# Shaping a minibinder for the methyltransferase M.MjaVI

The starting design is an 89-residue minibinder against the type II methyltransferase M.MjaVI from Methanocaldococcus jannaschii. Its three strands pair with the target's backbone, and its third helix lies across a largely hydrophobic surface.

Target sequence: MKVIIVKIWNKINGITLINDDFLNVDLPNESIDLIVTSPPYNVGIDYNQHDDTIPYEEYLDWTKQWLKKALTLLKKDGRLCLNIPLDKNKGGIKPVYADIVKIALDVGFKYQTTIIWNEQNISRRTAWGSFMSASAPYVIAPVETIVVLYKESWKKLSKGESDITKEEFIEWTNGLWTFPGESKKELDIQHHFR

Starting design: MDIARVIVRTLERLGIPIEEVEEINSGEEKPEFDPPHLQRDPRGHIILYLQAFEAIAREAAAQGEDPRERVERKLRLFVRLLRLVVRRR

The predicted pose of the binder on its target:
């Protein structure tokens, strides 16, 4: 017998790791000030069909469900950050960004901005199959997006202190992010010191 | 992969102050879809869903990427968003 007990953790700087489905978790309404997620892009395409429309519509329905729950858990000045691809080009071409943003607005989120995230290692993939069939070219999805949404008020009702520098704030409020594409440099530094 | 250990070590390396870690296990079967990855309450308590990070690792493996590196990259992104968007310690 296993009982899922979810509590509001009141400790400062505490971490709770939940091994359960977000949809099953019982947290108080309006108790969370930030949700950040990168929903899986291709889950549920493991059946013996290759019809992306069926799994994709199920993915969107599931997205609507957890977005509704997320909205109830957020405080009035709470925020949601969605890390999602611009499109989906491995199981067919789907405008994931547009579909998810539309659903989020429909369930009641307000839109603040979208940040473009270039990991830099994405540019090394090729569309070789598209070259071999020139009649059906495609473009590799070049970037991911971070959609910044909020529940009711963008202005925080209580002020905290920032733990970032002025230089970080200026860089990070630019809507094009190019980290962490530094893996090659990190390897070169390690080899050099070995 | 011990996803819980990867998460905690990565958060520590990224400068998140961690005074206590609690793991809550249901023992239920994994859900087919599993968001969100990270939540924060106003007191700085961070809630992470292990199955969501396991899904990230599985997706990376299916794409031929290192699952640990993918999880660490996502955590780096999430921590930047936490610091920028919440503006709290």
């Amino acid at each position: 017998m296993k009982v899922i007990i979810v509590k509001i953790w009141n400790k400062i700087n505490g971490i709770t790791l939940i091994n359960d489905d977000f949809l099953n978790v019982d947290l108080p309404n309006e108790s969370i000030d930030l949700i950040v997620t990168s929903p899986p892009y291709n889950v549920g395409i493991d059946y013996n069909q290759h019809d992306d429309t069926i799994p994709y519509e199920e993915y969107l329905d599931w997205t609507k469900q957890w977005l509704k729950k997320a909205l109830t858990l957020l405080k009035k000045d709470g925020r949601l950050c969605l890390n999602i691809p611009l499109d989906k080009n491995k199981g067919g071409i789907k405008p994931v960004y547009a579909d998810i943003v539309k659903i989020a607005l429909d369930v009641g989120f307000k839109y603040q901005t979208t940040i473009i995230w270039n990991e830099q290692n994405i540019s090394r993939r090729t569309a070789w199959g598209s070259f071999m069939s020139a009649s059906a070219p495609y473009v590799i999805a070049p970037v991911e997006t971070i959609v910044v949404l909020y529940k009711e008020s963008w202005k925080k009702l209580s002020k905290g202190e920032s733990d970032i520098t002025k230089e970080e704030f200026i860089e990070w409020t630019n809507g094009l992010w190019t980290f962490p594409g530094e893996s090659k440099k990190e390897l070169d530094i390690q080899h050099h010191f070995r | 992969m011990d996803i819980a250990r990867v998460i905690v070590r990565t958060l520590e390396r990224l400068g998140i102050p961690i005074e206590e870690v609690e793991e809550i296990n249901s023992g239920e079967e994994k859900p087919e879809f599993d968001p969100p990855h990270l939540q924060r309450d106003p007191r700085g308590h961070i809630i992470l869903y292990l199955q969501a990070f396991e899904a990230i690792a599985r997706e990376a493996a299916a794409q031929g990427e290192d699952p640990r590196e993918r999880v660490e990259r996502k955590l780096r992104l999430f921590v930047r968003l936490l610091r920028l968007v919440v503006r709290r310690r």

Binder strands 1 and 3 run beside target G14 to I18, strand 2 follows target D33 to S38, and helix 3 reaches target I146, W172 and W177. All structures and binding changes here come from computation, not experiment. Each design makes substitutions in the running best binder and is compared with it.

## The paired strands and a neighboring loop

Binder R40, in strand 2, forms a salt bridge with target D33 and backbone hydrogen bonds with target D33 and L34. What does R40->V do?

Result: Predicted binding is improved, and V40 is carried forward. The salt bridge goes, but the backbone bonds remain. Valine favors strand conformations, so it may steady the pairing.

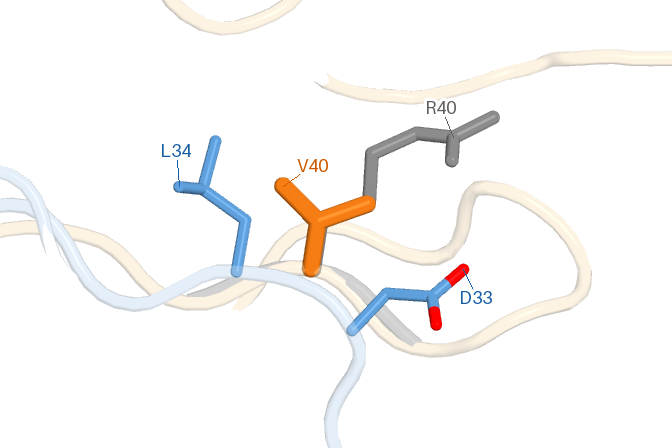
R40->V beside target D33 and L34, with the old side chain gray, the new one orange and target residues blue. In every panel, a dashed line is a polar contact in that particular model; a bond that most other predictions lack is treated as absent in the text.

In the running best, binder loop residue P35 rests against target F22. How does P35->Y fare?

Result: Predicted binding is essentially unchanged, so P35 stays. Tyrosine touches target P39, P40, W62 and W66 and hydrogen-bonds to target Y59. Losing proline's rigidity may offset these contacts.

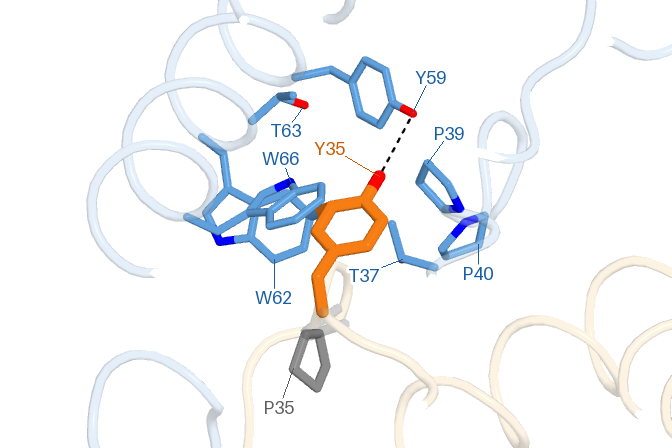
P35->Y among target P39, P40, Y59, W62 and W66.

Binder H45, in strand 3, touches target G14 and I15 and hydrogen-bonds to target T16 and the G14 backbone. What follows from H45->T?

Result: Predicted binding is greatly reduced, and H45 stays. Threonine touches target W9 instead, while binder P17 and E19 lose contacts with target N13. That wider loosening may matter more than the loss of histidine's own contacts.

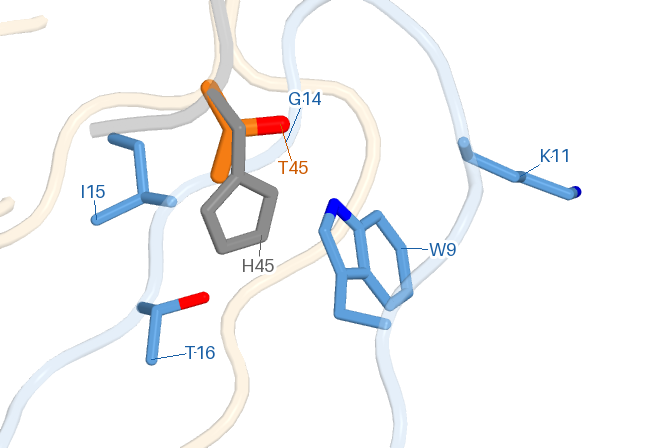
H45->T near target W9, G14, I15 and T16.

## Helix 3 and the adjoining sheet

Binder V85, at the end of helix 3, touches target L34, and its backbone hydrogen-bonds to target R79. What happens with V85->F?

Result: This design improves predicted binding and becomes the running best. Phenylalanine keeps the backbone bond and nestles against target R79, C81, V148 and W154. Its ring probably fills a mostly hydrophobic space beyond valine's reach.

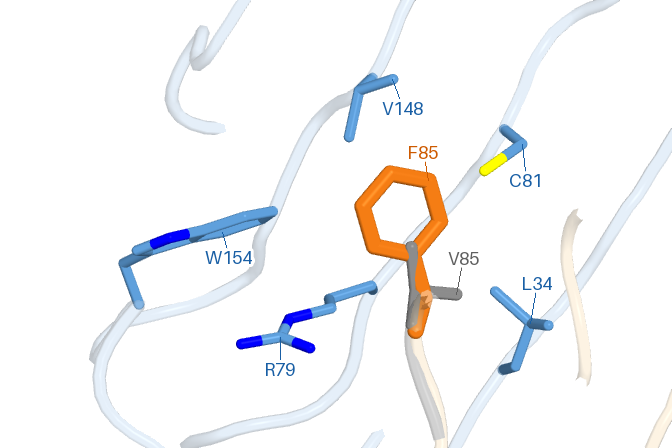
V85->F among target L34, R79, C81, V148 and W154.

Binder L48, in strand 3, leans on target L17 and pairs with the backbone of target T16 and I18. Does L48->S make a difference?

Result: Predicted binding is about the same, and L48 is retained. Serine loses the side-chain contact but preserves the backbone pairing, which may be this position's main contribution.

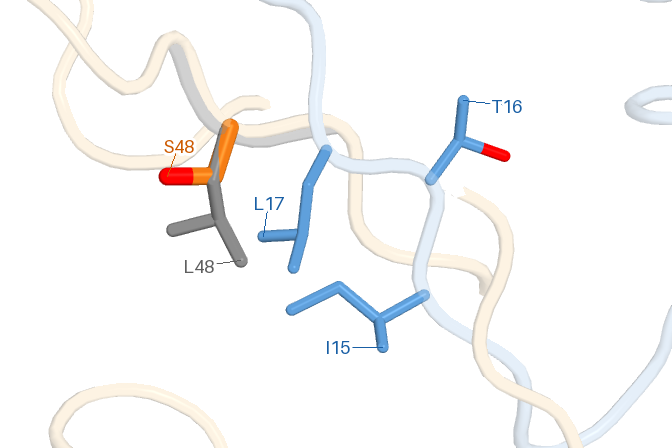
L48->S beside target I15, T16 and L17.

Binder F78, in helix 3, lies against target V36 and S38. What comes of adding a hydroxyl with F78->Y?

Result: The substitution leaves predicted binding unchanged and is set aside. Tyrosine still touches target V36 and hydrogen-bonds to target S38. The bond may only repay the cost of taking the hydroxyl out of water.

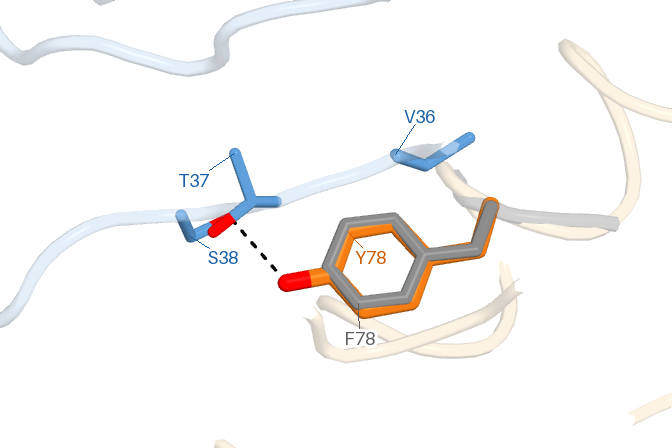
F78->Y beside target V36, T37 and S38.

## Along the target's strands

Binder I18, in the loop before strand 1, contacts target I15. What is the effect of I18->E?

Result: Predicted binding is reduced, so isoleucine stays. Glutamate finds no lasting partner, and binder P17 and E19 lose contacts with target N13. The hydrophobic side chain probably helps hold this loop in place.

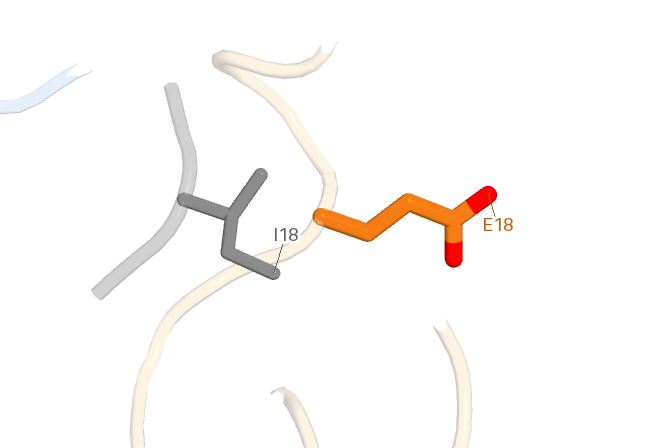
I18->E, with the old binder overlaid on the new pose and no target residue near enough to draw.

Binder Y49, in strand 3, sits against target I18, F22 and V25. How does Y49->L compare?

Result: Predicted binding is sharply reduced, and Y49 is kept. The binder shifts, with leucine touching target L17 and I18 but missing target F22 and V25. Spanning this patch seems to need the ring's reach as well as hydrophobicity.

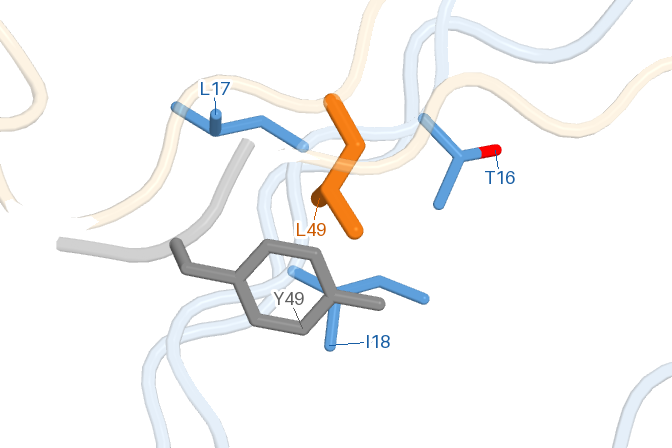
Y49->L near target T16, L17 and I18, with the old binder overlaid on the new pose.

Binder H37, in strand 2, touches target T37. What does H37->I bring?

Result: With predicted binding unchanged, the running best stands. Isoleucine contacts target F22 instead, perhaps an even trade.

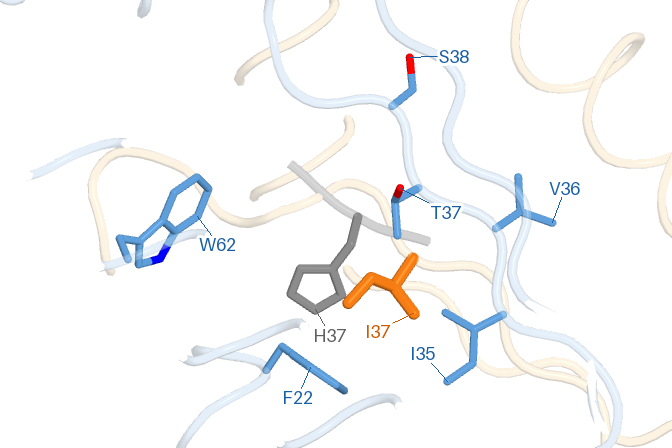
H37->I near target F22, I35 and T37.

Binder H37 still touches target T37, while binder I46, in strand 3, pairs with the backbone of target G14 and T16. What do H37->W and I46->Q do together?

Result: The pair reduces predicted binding, and neither is kept. The binder moves, leaving tryptophan without a stable contact. Glutamine hydrogen-bonds to target W9, touches target I32 and pairs with target D33 and L34 instead. Altered strand pairing may be responsible, but neither substitution can be blamed alone.

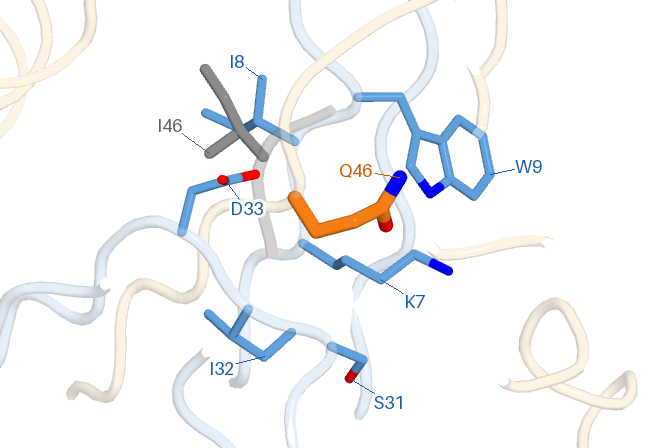
I46->Q near target W9, I32 and D33, with the old binder overlaid on the new pose.

## The helices and flanking loops

Binder R80, in helix 3, stretches over target W172, W177 and F179. How does the shorter side chain of R80->Q fare?

Result: Predicted binding holds steady, and R80 remains. Glutamine keeps target W172 and W177, suggesting that neither the charge nor the reach to target F179 is essential here.

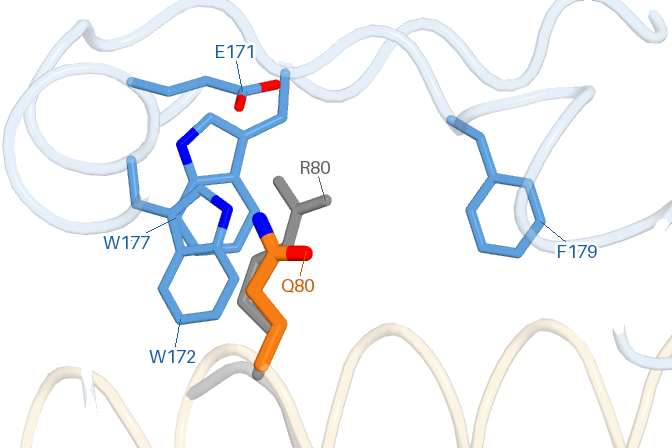
R80->Q beside target W172, W177 and F179.

Binder loop residue P36 only grazes target T37, and binder E54, in helix 2, has no consistent target contact. What happens with P36->V and E54->R?

Result: Predicted binding is improved, and both join the running best. Valine settles against target F22 and I35, while arginine hydrogen-bonds to target N19. The hydrophobic fit, the polar bond or both could account for the gain.

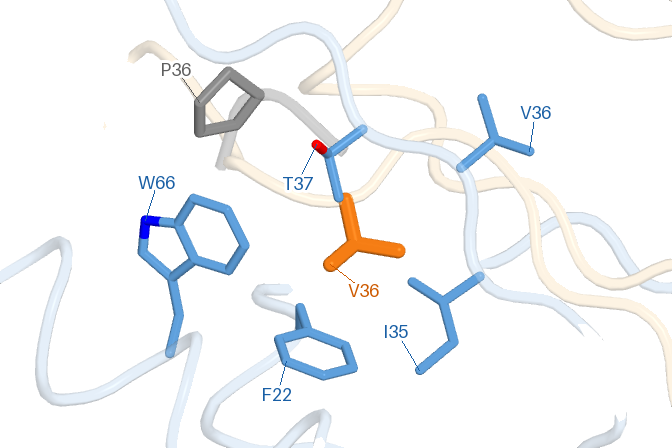
P36->V near target F22, I35 and T37, with the old binder overlaid on the new pose.

Binder R87, just past helix 3, touches target K156, K159 and G160 and hydrogen-bonds to the backbone of target S158 and G160. What does R87->N do?

Result: Predicted binding is unchanged, so R87 stays. Asparagine touches only target G160, which suggests that arginine's other contacts with this loop add little.

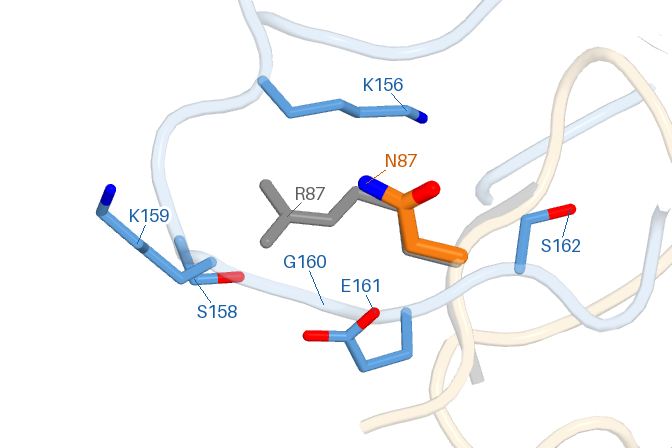
R87->N beside target K156, S158, K159 and G160.

## The strand histidines

Binder H45 still contacts target G14, I15 and T16. What is the outcome of H45->A?

Result: Predicted binding stays about level, and H45 is retained. Like threonine, alanine gives up those contacts for target W9, so histidine appears dispensable. Threonine's branched shape or the different running best might explain its penalty, but the contacts at this position do not.

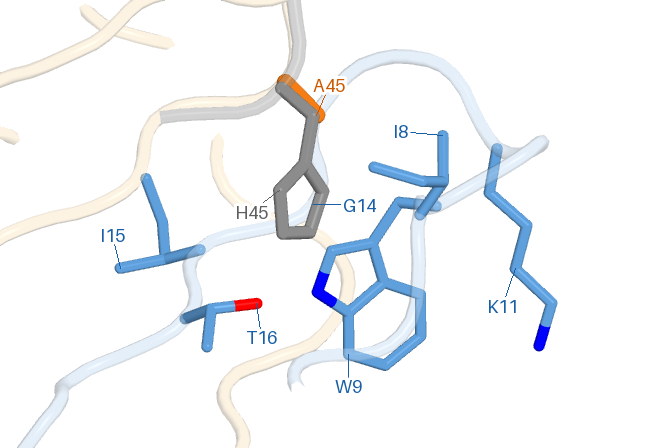
H45->A near target W9, G14, I15 and T16.

Binder H37 now pairs with target V36, touches target S38 and hydrogen-bonds to its backbone. How does H37->N compare?

Result: This design leaves predicted binding unchanged and is not carried forward. Asparagine preserves the hydrogen bonding. Since isoleucine is also tolerated, the position probably depends little on any particular side-chain contact.

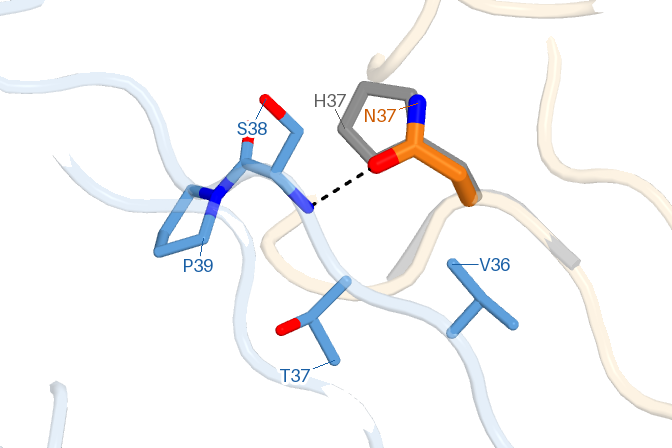
H37->N beside target V36, T37 and S38.

## Charges on helix 3

Binder R76 rests on target F179. What follows when R76->E reverses its charge?

Result: Predicted binding is much the same, and R76 stays. Glutamate only brushes target F179, so this contact is probably peripheral.

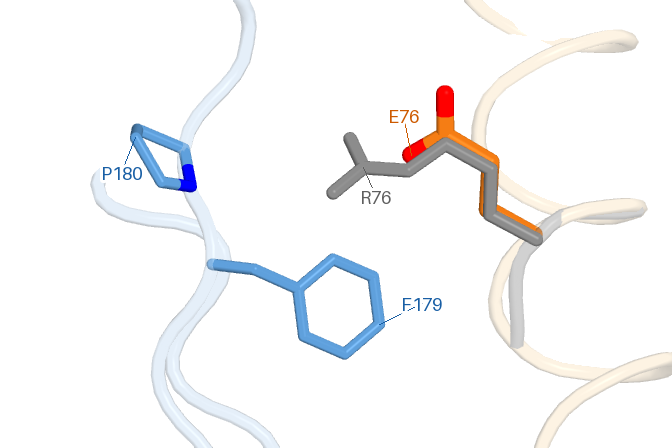
R76->E beside target F179 and P180.

Binder P35 now touches target F22, W62 and W66. Binder R73, in helix 3, contacts target W117 and P180 and forms a salt bridge with target E119. What do P35->D and R73->E do together?

Result: Predicted binding is unchanged, and neither is adopted. Aspartate touches target P39 and hydrogen-bonds to target W66. Glutamate sits near the like charge of target E119 but forms a salt bridge with target R124. Gains and losses may cancel, though the separate effects are unknown.

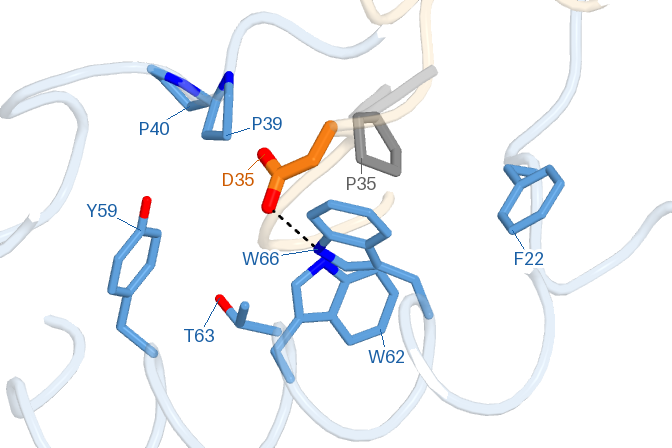
P35->D among target F22, P39, W62 and W66.

## The whole interface

The best design overall carries P36->V, R40->V, E54->R and V85->F. Its predicted binding is greatly improved over the start, and its interface is modelled with confidence.

Final design: MDIARVIVRTLERLGIPIEEVEEINSGEEKPEFDPVHLQVDPRGHIILYLQAFRAIAREAAAQGEDPRERVERKLRLFVRLLRLFVRRR

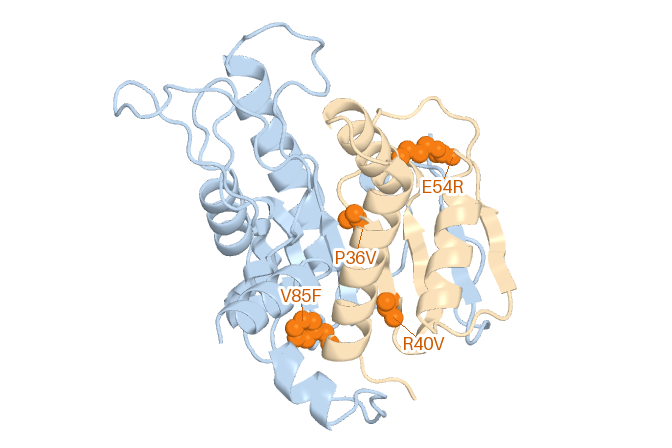
The final complex, with the target pale blue, the binder pale orange and side chains that differ from the start as orange spheres.

The predictions favor a binder that pairs its backbone with target G14 to I18 and D33 to V36, supported by hydrophobic side chains. These include isoleucine at binder position 18 against target I15, tyrosine at binder position 49 across target I18, F22 and V25, and a strand-friendly valine at binder position 40. Binder V36 and R54 are favored as a pair.

On helix 3, the predictions prefer phenylalanine at binder position 85, reaching target C81, V148 and W154. Binder L77, L81 and L84 cover the neighboring hydrophobic surface, and binder K74 forms a salt bridge with target E144, although no design tests these residues.

Binder positions 35, 37, 48, 76, 78, 80 and 87 tolerate the single substitutions tried, and extra contacts alone do not ensure a gain. In the binder, the predictions argue against glutamate at 18, leucine at 49, threonine at 45 despite alanine being tolerated, and the combination of W37 and Q46. Each of these comes with a shifted pose or lost backbone pairing at target N13.